# Designing a minibinder against a putative molybdenum carrier

The target is a putative molybdenum carrier from Pseudomonas, possibly one domain of the full protein. Its site combines largely hydrophobic β-strands with neighbouring helices and loops. The binder has 89 residues, including two strands and two helices that meet this surface.

Target sequence: MNIQRIISGGQAGVDRAALDFAIARQIPHGGWCPAGRRAADGVLDARYQLQETESSGYRQRTKRNVRDADATLIIYRDRLEGGSLLTRDLTIRHGKPLLCCR

Starting binder: DDDEAIWLIFEKYKGENITLPVGSAEIDDIEEVERVLEQVKKYKDSPVGKQMLRIIIGIFLALAKRKGNDELIDFVKRKSKEFEEEEEQ

Predicted complex (target, then binder):
């Protein structure tokens, strides 16, 4: 497996750390974020090369990120719920490789 | 038990993009980081598993640095070094 690009929604925590890792290692990065470049801790820094969905909610950008990914990694705490649960279900539905860690 | 890693076989997979959602946003505890790394280490004998472990270690280092958590930074650096030494055999 060759990792040629890392995409995420830029959400605070592991989601954003993935983009930081990609930038630090000069791996191409991208992904979809909500309209307004929204995240739980404010507006996403311009360094993150993310496209905005029409919705300011998280559901649309999650669906697009799964659509655009060839494989998905999920790291979560406690329970798989919300966006992580949606991501897992969509990845499985698309028949794409998945690694899900707690 | 309920928190096990789910691993789909990628041996013939030629991935160009990886989605790194999502979900548990804030992992800032050495025990939590160690738990994730131990789950992925189960697959370290495969090329895919080695690649994923490298990526996950890198992600946790970036997260620790963003939080300014020196103890976590040092822990993740130690784990990274241990992994590299194991690969050298």
């Amino acid at each position: 497996m060759n990792i040629q690009r890392i995409i995420s929604g830029g959400q605070a925590g592991v989601d954003r750390a993935a983009l930081d890792f990609a930038i630090a290692r000069q791996i191409p990065h991208g992904g979809w974020c909500p309209a307004g470049r929204r995240a739980a801790d404010g507006v996403l820094d311009a360094r993150y090369q993310l496209q905005e969905t029409e919705s300011s909610g998280y559901r649309q950008r999650t669906k697009r990120n799964v659509r655009d990914a060839d494989a998905t990694l999920i790291i979560y705490r406690d329970r798989l719920e919300g966006g992580s649960l949606l991501t897992r279900d969509l990845t499985i539905r698309h028949g794409k490789p998945l690694l899900c860690c707690r | 038990d309920d928190d096990e890693a789910i691993w789909l076989i990628f041996e013939k997979y030629k991935g160009e993009n990886i989605t790194l959602p999502v979900g548990s946003a804030e992992i800032d505890d050495i025990e939590e980081v160690e738990r994730v790394l131990e789950q992925v280490k189960k697959y370290k004998d495969s090329p895919v598993g080695k690649q994923m472990l490298r990526i996950i270690i890198g992600i946790f280092l970036a997260l620790a640095k963003r939080k300014g958590n020196d103890e976590l930074i040092d822990f993740v650096k130690r784990k990274s070094k241990e992994f590299e030494e194991e690969e050298e055999q």

Every structure and outcome here comes from prediction, so effects on binding are presumably fair estimates, but none has been measured. Each variant edits the incumbent, the best binder so far, and is compared with it.

## 1. I18N + E26F

Q: What happens with I18N + E26F, in the second strand and the loop after it?

A: The modelled interface deteriorates sharply, and the binder cannot be placed reliably. In the incumbent, Ile18 lies against the target's Ile3 and Ala71, while Glu26's backbone hydrogen-bonds to target Arg77. Polar asparagine plausibly suits that hydrophobic spot poorly, though neither edit is tested alone.

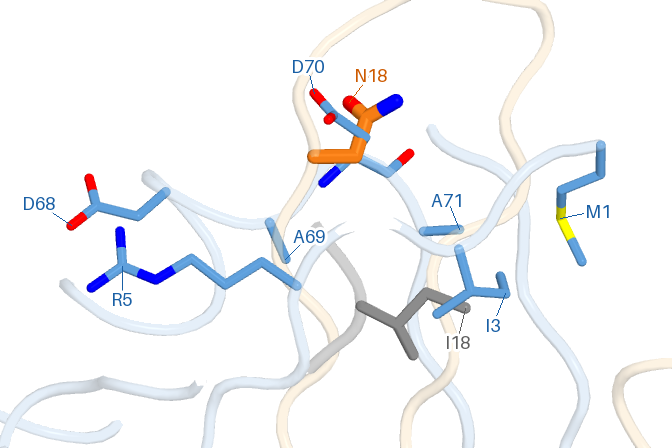
I18N overlaid on the earlier pose near target Ile3, Arg5 and Ala71, with the old side chain gray, the new one orange and target residues blue. In every panel, a dashed line is a polar contact in that particular model; the text follows the consensus of the predictions, so the two can differ.

## 2. Y13R + K14G + Q39T

Q: How does Y13R + K14G + Q39T fare, changing a loop and the first helix?

A: The modelled interface deteriorates severely, leaving no trustworthy arrangement. The incumbent's Tyr13 covers target Met1, Asp70, Ala71 and Pro97, Lys14 has no lasting contact, and Gln39 hydrogen-bonds to the backbone of target Arg102. A charge on Tyr13's mostly nonpolar patch is one possible cause.

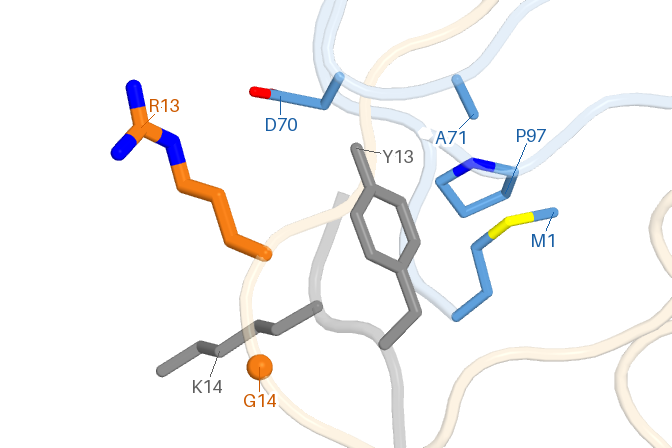
Y13R + K14G overlaid on the earlier pose near target Met1, Asp70, Ala71 and Pro97.

## 3. A5L + E26Q

Q: What follows from the loop edits A5L + E26Q?

A: The modelled interface is essentially unchanged. Ala5 only grazes target Leu99 to Cys101, and leucine finds no stable partner. Gln26 gives up the backbone bond to target Arg77 and merely brushes that region, suggesting the bond is dispensable.

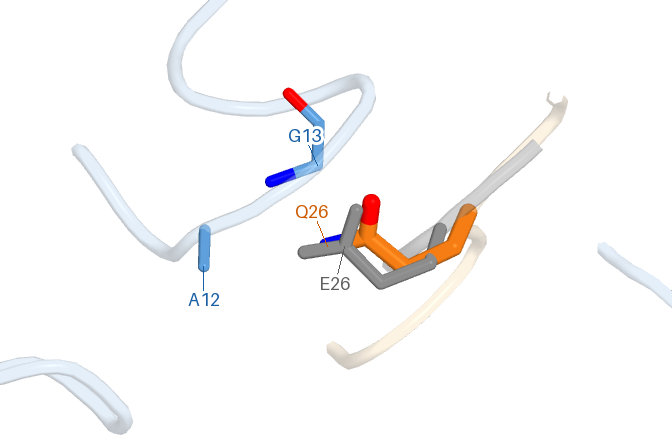
E26Q beside target Ala12 and Gly13.

## 4. D3Q + E32D

Q: What does D3Q + E32D do, near the N-terminus and in the first helix?

A: The modelled interface holds level. Neutral Gln3 loses the salt bridge to target Arg102. The shorter Asp32 keeps its bridge to target Arg77, and binder Asp28 adds another, which may offset the loss.

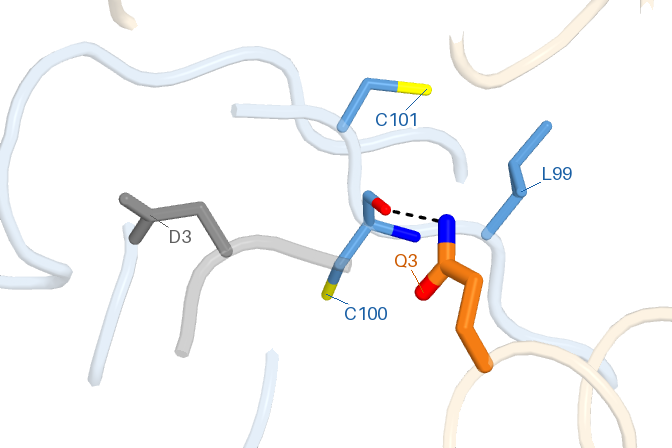
D3Q near target Leu99, Cys100 and Cys101, with the old binder overlaid on the new pose.

## 5. F10Y + Y13G

Q: How does the loop between the strands respond to F10Y + Y13G?

A: The modelled interface deteriorates greatly, and the binder shifts. Tyr10 still touches target Pro97 but trades Ala71 for Asp70, while Gly13 keeps none of tyrosine's contacts. Together with variant 2, this hints that position 13 needs a hydrophobic side chain, although the new hydroxyl at 10 may also matter.

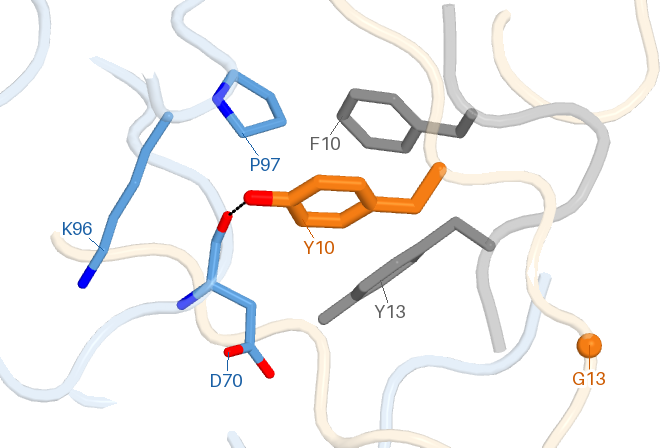
F10Y + Y13G near target Asp70, Lys96 and Pro97, with the old binder overlaid on the new pose.

## 6. E16D + R35A

Q: What comes of shortening a loop residue and a helix residue with E16D + R35A?

A: The modelled interface deteriorates. Asp16 retains glutamate's contacts with target Gln4, Arg5 and Asp70 and even avoids the close approach of like charges. Position 35 only skims target Arg102 before and after. These contacts do not explain the decline.

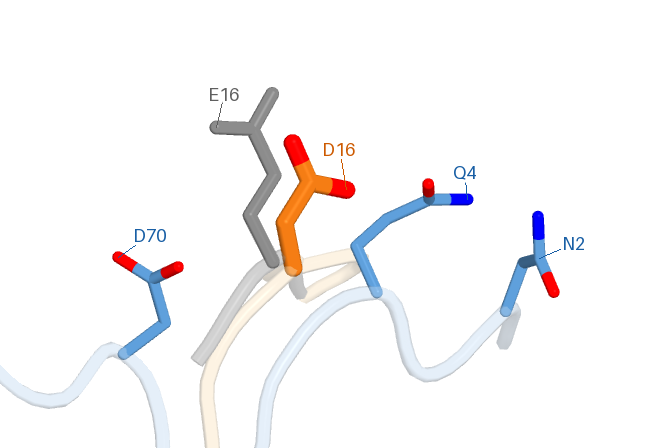
E16D beside target Asn2, Gln4 and Asp70.

## 7. N17H + V22I

Q: How does the second strand take N17H + V22I?

A: Here the modelled interface deteriorates. His17 bonds to target Gln4 but lacks Asn17's backbone pairing with target Asp70 and Ala71. Ile22 leaves target Ser84 and Thr87 for Val14, Asp15 and Ala18. The strand appears to sit differently, and lost backbone bonds may outweigh the new packing.

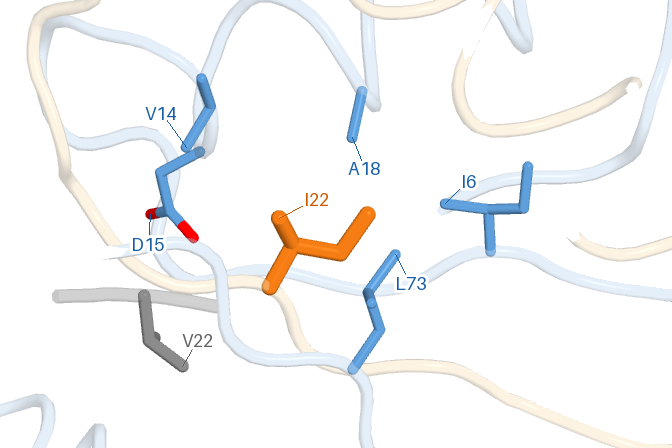
V22I near target Val14, Asp15 and Ala18, with the old binder overlaid on the new pose.

## 8. Y13F + P21S

Q: What is the effect of Y13F + P21S, in the loop and the second strand?

A: The modelled interface improves, and this variant becomes the incumbent. Phe13 keeps only target Pro97 from tyrosine's contacts. Whereas Pro21 hardly engaged the target, Ser21 rests against its Ile7 and Thr72 and forms backbone bonds with Ala71 and Leu73.

Binder Thr19 made those bonds at the start, so the strand pairing seems to have slid along. Proline lacks a backbone NH, and restoring one is a likely benefit, though the edits are not separated.

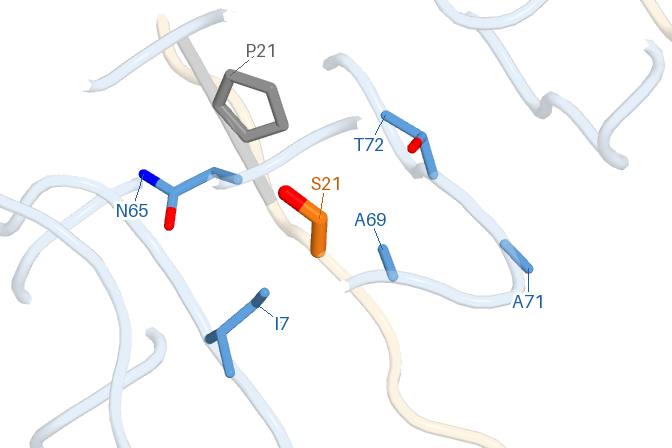
P21S near target Ile7, Ala71 and Thr72, with the old binder overlaid on the new pose.

## 9. R35I + I59M

Q: What happens with R35I + I59M, one edit in each helix?

A: A large deterioration of the modelled interface follows. Met59 keeps target Ala18 and Phe21 but exchanges Ala17 for Val14, and binder Ala62 loses target Phe21. Flexible methionine may fit this helix face less well than branched isoleucine. Position 35 remains peripheral, yet both variants replacing Arg35 decline, so it cannot be excluded.

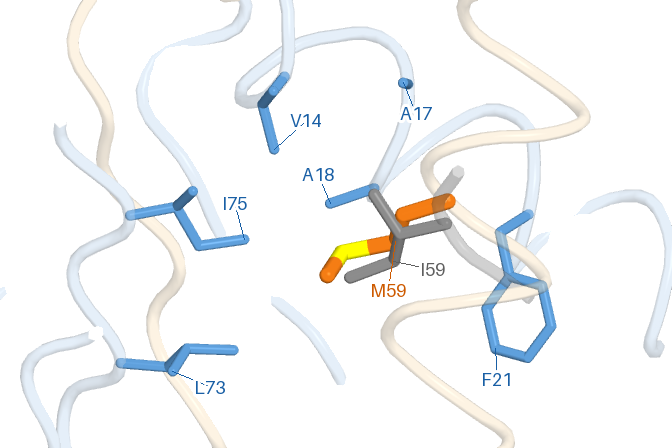
I59M among target Val14, Ala17, Ala18 and Phe21.

## 10. S24N + R66K

Q: Where does S24N + R66K lead, at the second strand's end and in the second helix?

A: The modelled interface deteriorates. Ser24 already bonds to target Asp15 and Ser84, and Asn24 also reaches the backbone of Ala12 and Val14. However, binder Gly23 loses its backbone pairing with target Ile75, so the larger neighbour may displace the strand. Lys66 preserves arginine's links to target Asp20 and Tyr48.

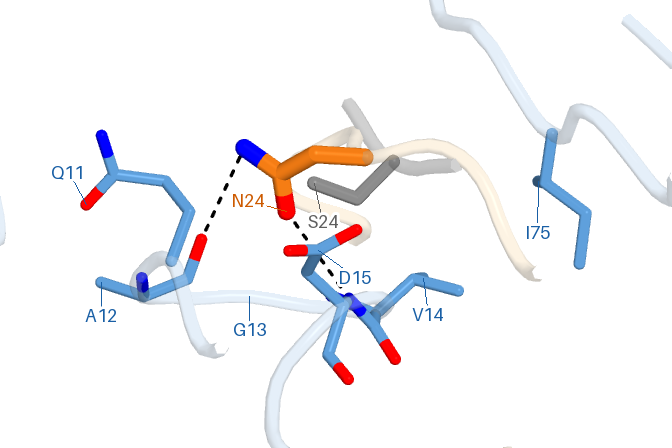
S24N beside target Gln11, Ala12, Val14 and Asp15.

## 11. I55V + I56L + R66D

Q: What does I55V + I56L + R66D do in the second helix?

A: Little changes in the modelled interface overall. Val55 largely withdraws from target Ile3, while Leu56 keeps target Leu73 and adds Ile75. Asp66 loses the bond to target Tyr48 and turns the Asp20 salt bridge into a like-charge encounter. That bridge therefore seems inessential, unless the other edits compensate.

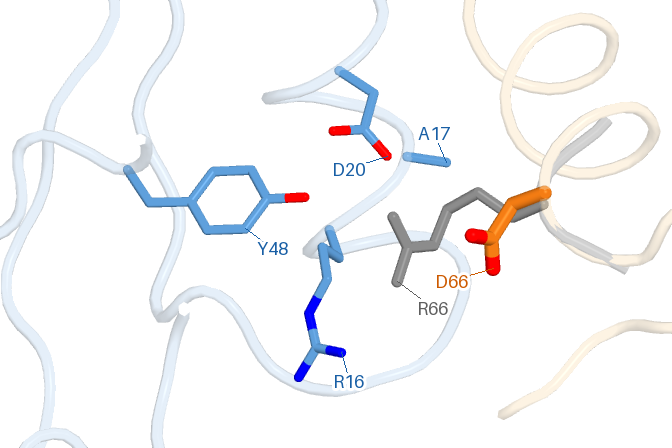
R66D near target Arg16, Asp20 and Tyr48.

## 12. G23I + S24G

Q: What results from the adjacent strand edits G23I + S24G?

A: The modelled interface improves, so both edits carry forward. Ile23 retains glycine's backbone pairing with target Leu73 and Ile75 and adds packing against Asp15, Ile74, Gly83 and Thr87. Gly24 keeps just a backbone bond to target Asp15, and binder Ala25 gains one to target Val14. Isoleucine probably fills vacant space while glycine gives it room.

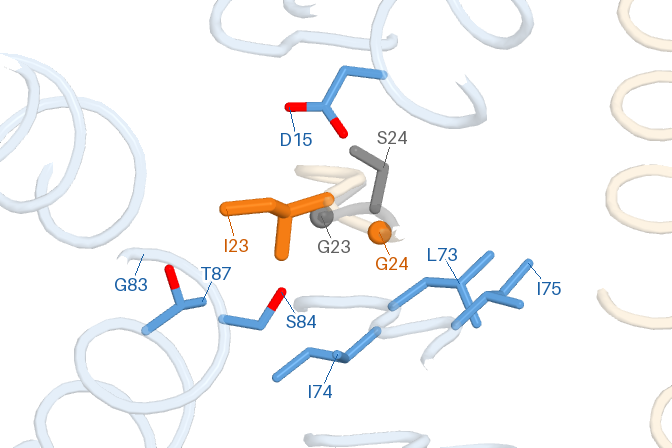
G23I + S24G among target Asp15, Ile74, Gly83 and Thr87.

## 13. L8D + G15W

Q: How does L8D + G15W fare, in the first strand and the following loop?

A: The modelled interface neither improves nor deteriorates. Asp8 loses leucine's faint touch on target Leu98. Where glycine barely reached target Met1, Trp15 covers Met1, Ile3 and Ala71 and pairs with Asn2's backbone. Binder Phe10 meanwhile loses target Met1 and Ala71, so one ring may simply replace another.

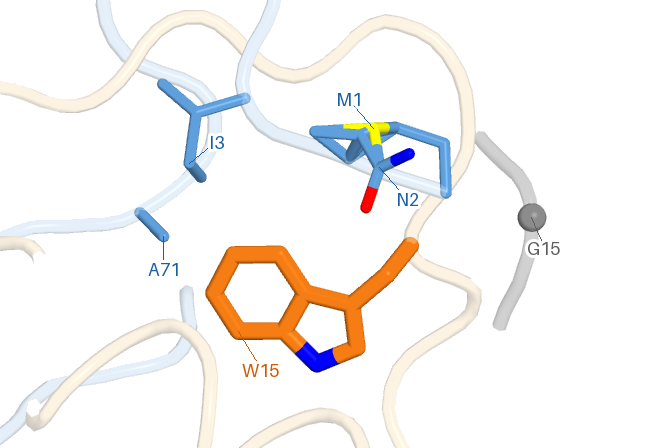
G15W near target Met1, Asn2, Ile3 and Ala71, with the old binder overlaid on the new pose.

## 14. G24Y + I27L + Q51M

Q: What about G24Y + I27L + Q51M, spanning strand, loop and helix?

A: The modelled interface deteriorates markedly. Leu27 still meets target Ile75, and Met51 adds target Met1 to its Ile3 contact. Tyr24 reaches target Tyr76, but binder Ile23 loses target Asp15, Ile74 and Gly83. As in variant 10, bulk at 24 appears to disturb position 23.

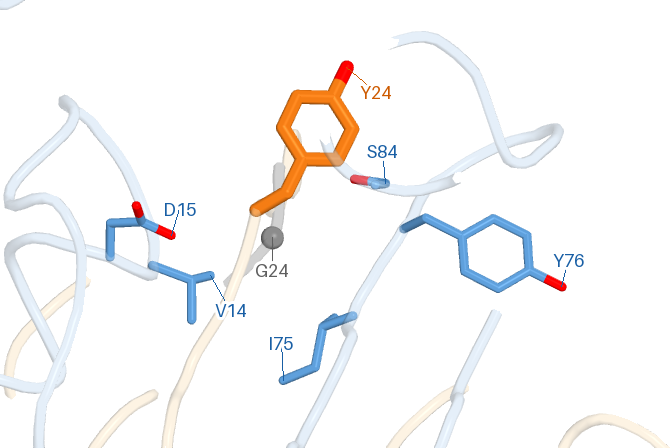
G24Y near target Asp15, Ile75 and Tyr76.

## 15. I9L + F13L + E16R

Q: What do the loop edits I9L + F13L + E16R bring?

A: The modelled interface improves, making this the new incumbent. Leu9 settles against target Pro97, which isoleucine only brushed. Leu13 maintains phenylalanine's packing on target Met1 and Pro97, so a ring seems unnecessary. Arg16 turns a marginal contact with target Asn2 into backbone pairing, and binder Asn17 also bonds to Asn2. A better-seated loop could explain the gain, with no single edit proven responsible.

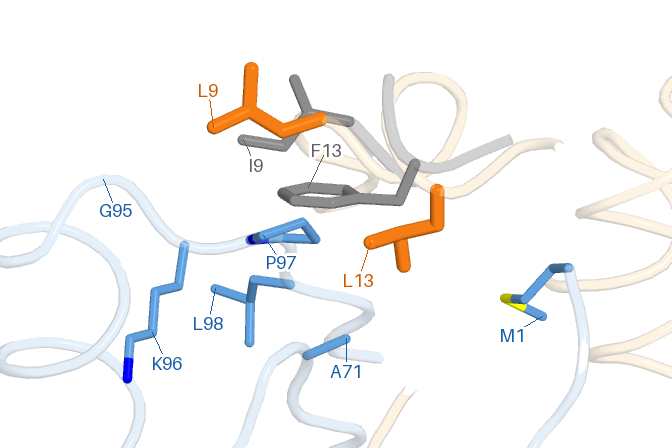
I9L + F13L near target Met1, Ala71 and Pro97.

## 16. S21N + I55V

Q: What follows from S21N + I55V, in the second strand and second helix?

A: The modelled interface stays much the same. Asn21 keeps serine's backbone bonds, adds packing on target Asn65 and Thr72, and hydrogen-bonds to the latter. Val55 still touches target Ile3. This fits the idea that position 21 contributes mainly through its backbone.

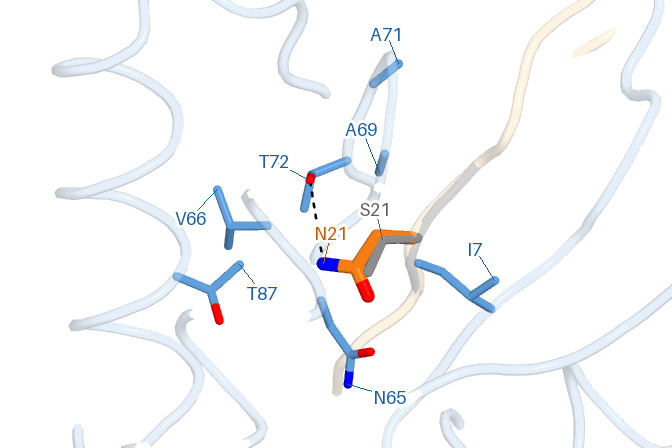
S21N among target Ile7, Asn65, Ala71 and Thr72.

## 17. E26P + E32S

Q: What happens when E26P + E32S removes acids from a loop and the first helix?

A: No clear change appears in the modelled interface. Pro26 loses packing on target Gly13 and the backbone bond to Arg77, while Ser32 gives up the Arg77 salt bridge. Binder Asp29 forms that bridge instead, suggesting nearby acids can substitute for one another.

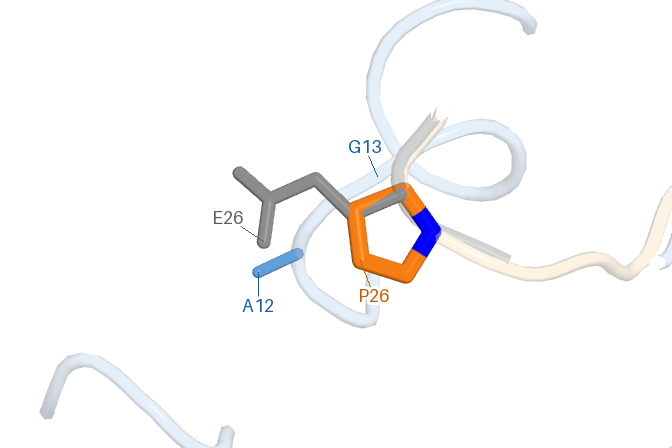
E26P beside target Ala12 and Gly13.

## 18. R16Y + I23W

Q: How does R16Y + I23W fare, placing aromatics in the loop and second strand?

A: The modelled interface is about level with the incumbent's. Tyr16 keeps the backbone bond to target Asn2. Trp23 preserves the strand pairing and most of isoleucine's packing, exchanging target Asp15 for Tyr76 and Ser84. The space apparently accepts a larger side chain without rewarding it.

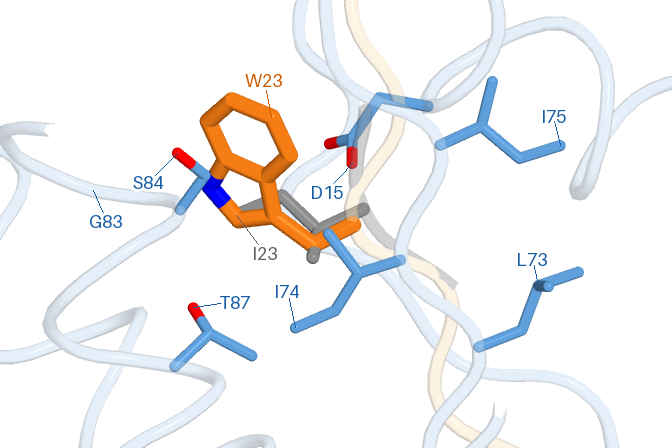
I23W among target Ile74, Gly83, Ser84 and Thr87.

## What this target wants

The best design is variant 15, carrying I9L + Y13L + E16R + P21S + G23I + S24G. Its modelled interface is much improved over the start and is predicted with confidence.

Final binder: DDDEAIWLLFEKLKGRNITLSVIGAEIDDIEEVERVLEQVKKYKDSPVGKQMLRIIIGIFLALAKRKGNDELIDFVKRKSKEFEEEEEQ

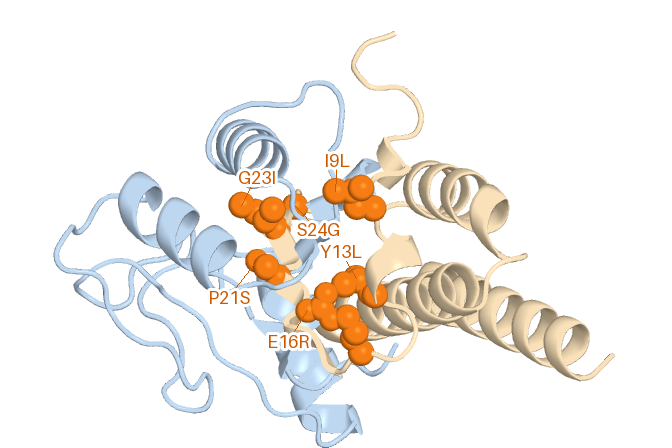
The final complex, with the target pale blue, the binder pale orange and side chains that differ from the start as orange spheres.

The predictions favor a binder strand, positions 17 to 24, whose backbone pairs with the target on both sides, along Asn2 to Ile7 and Asp70 to Ile75. They favor hydrophobic side chains at binder positions 18 and 20, serine or asparagine at 21, a substantial hydrophobe at 23 and glycine at 24.

Around this strand, the favored design pairs binder Ile6 and Leu8 with target Cys100 and Leu98, and covers target Pro97 with nonpolar residues at 9, 10 and 13. Binder Ile59, Ala62 and Leu63 lie against the target helix around Ala17. Individual peripheral salt bridges seem to matter less.

Since every edit was tested alongside others, the cautions are inferences: the predictions argue against proline at binder position 21, bulk at 24, asparagine at 18, arginine or glycine at 13, and possibly methionine at 59 or replacing Arg35.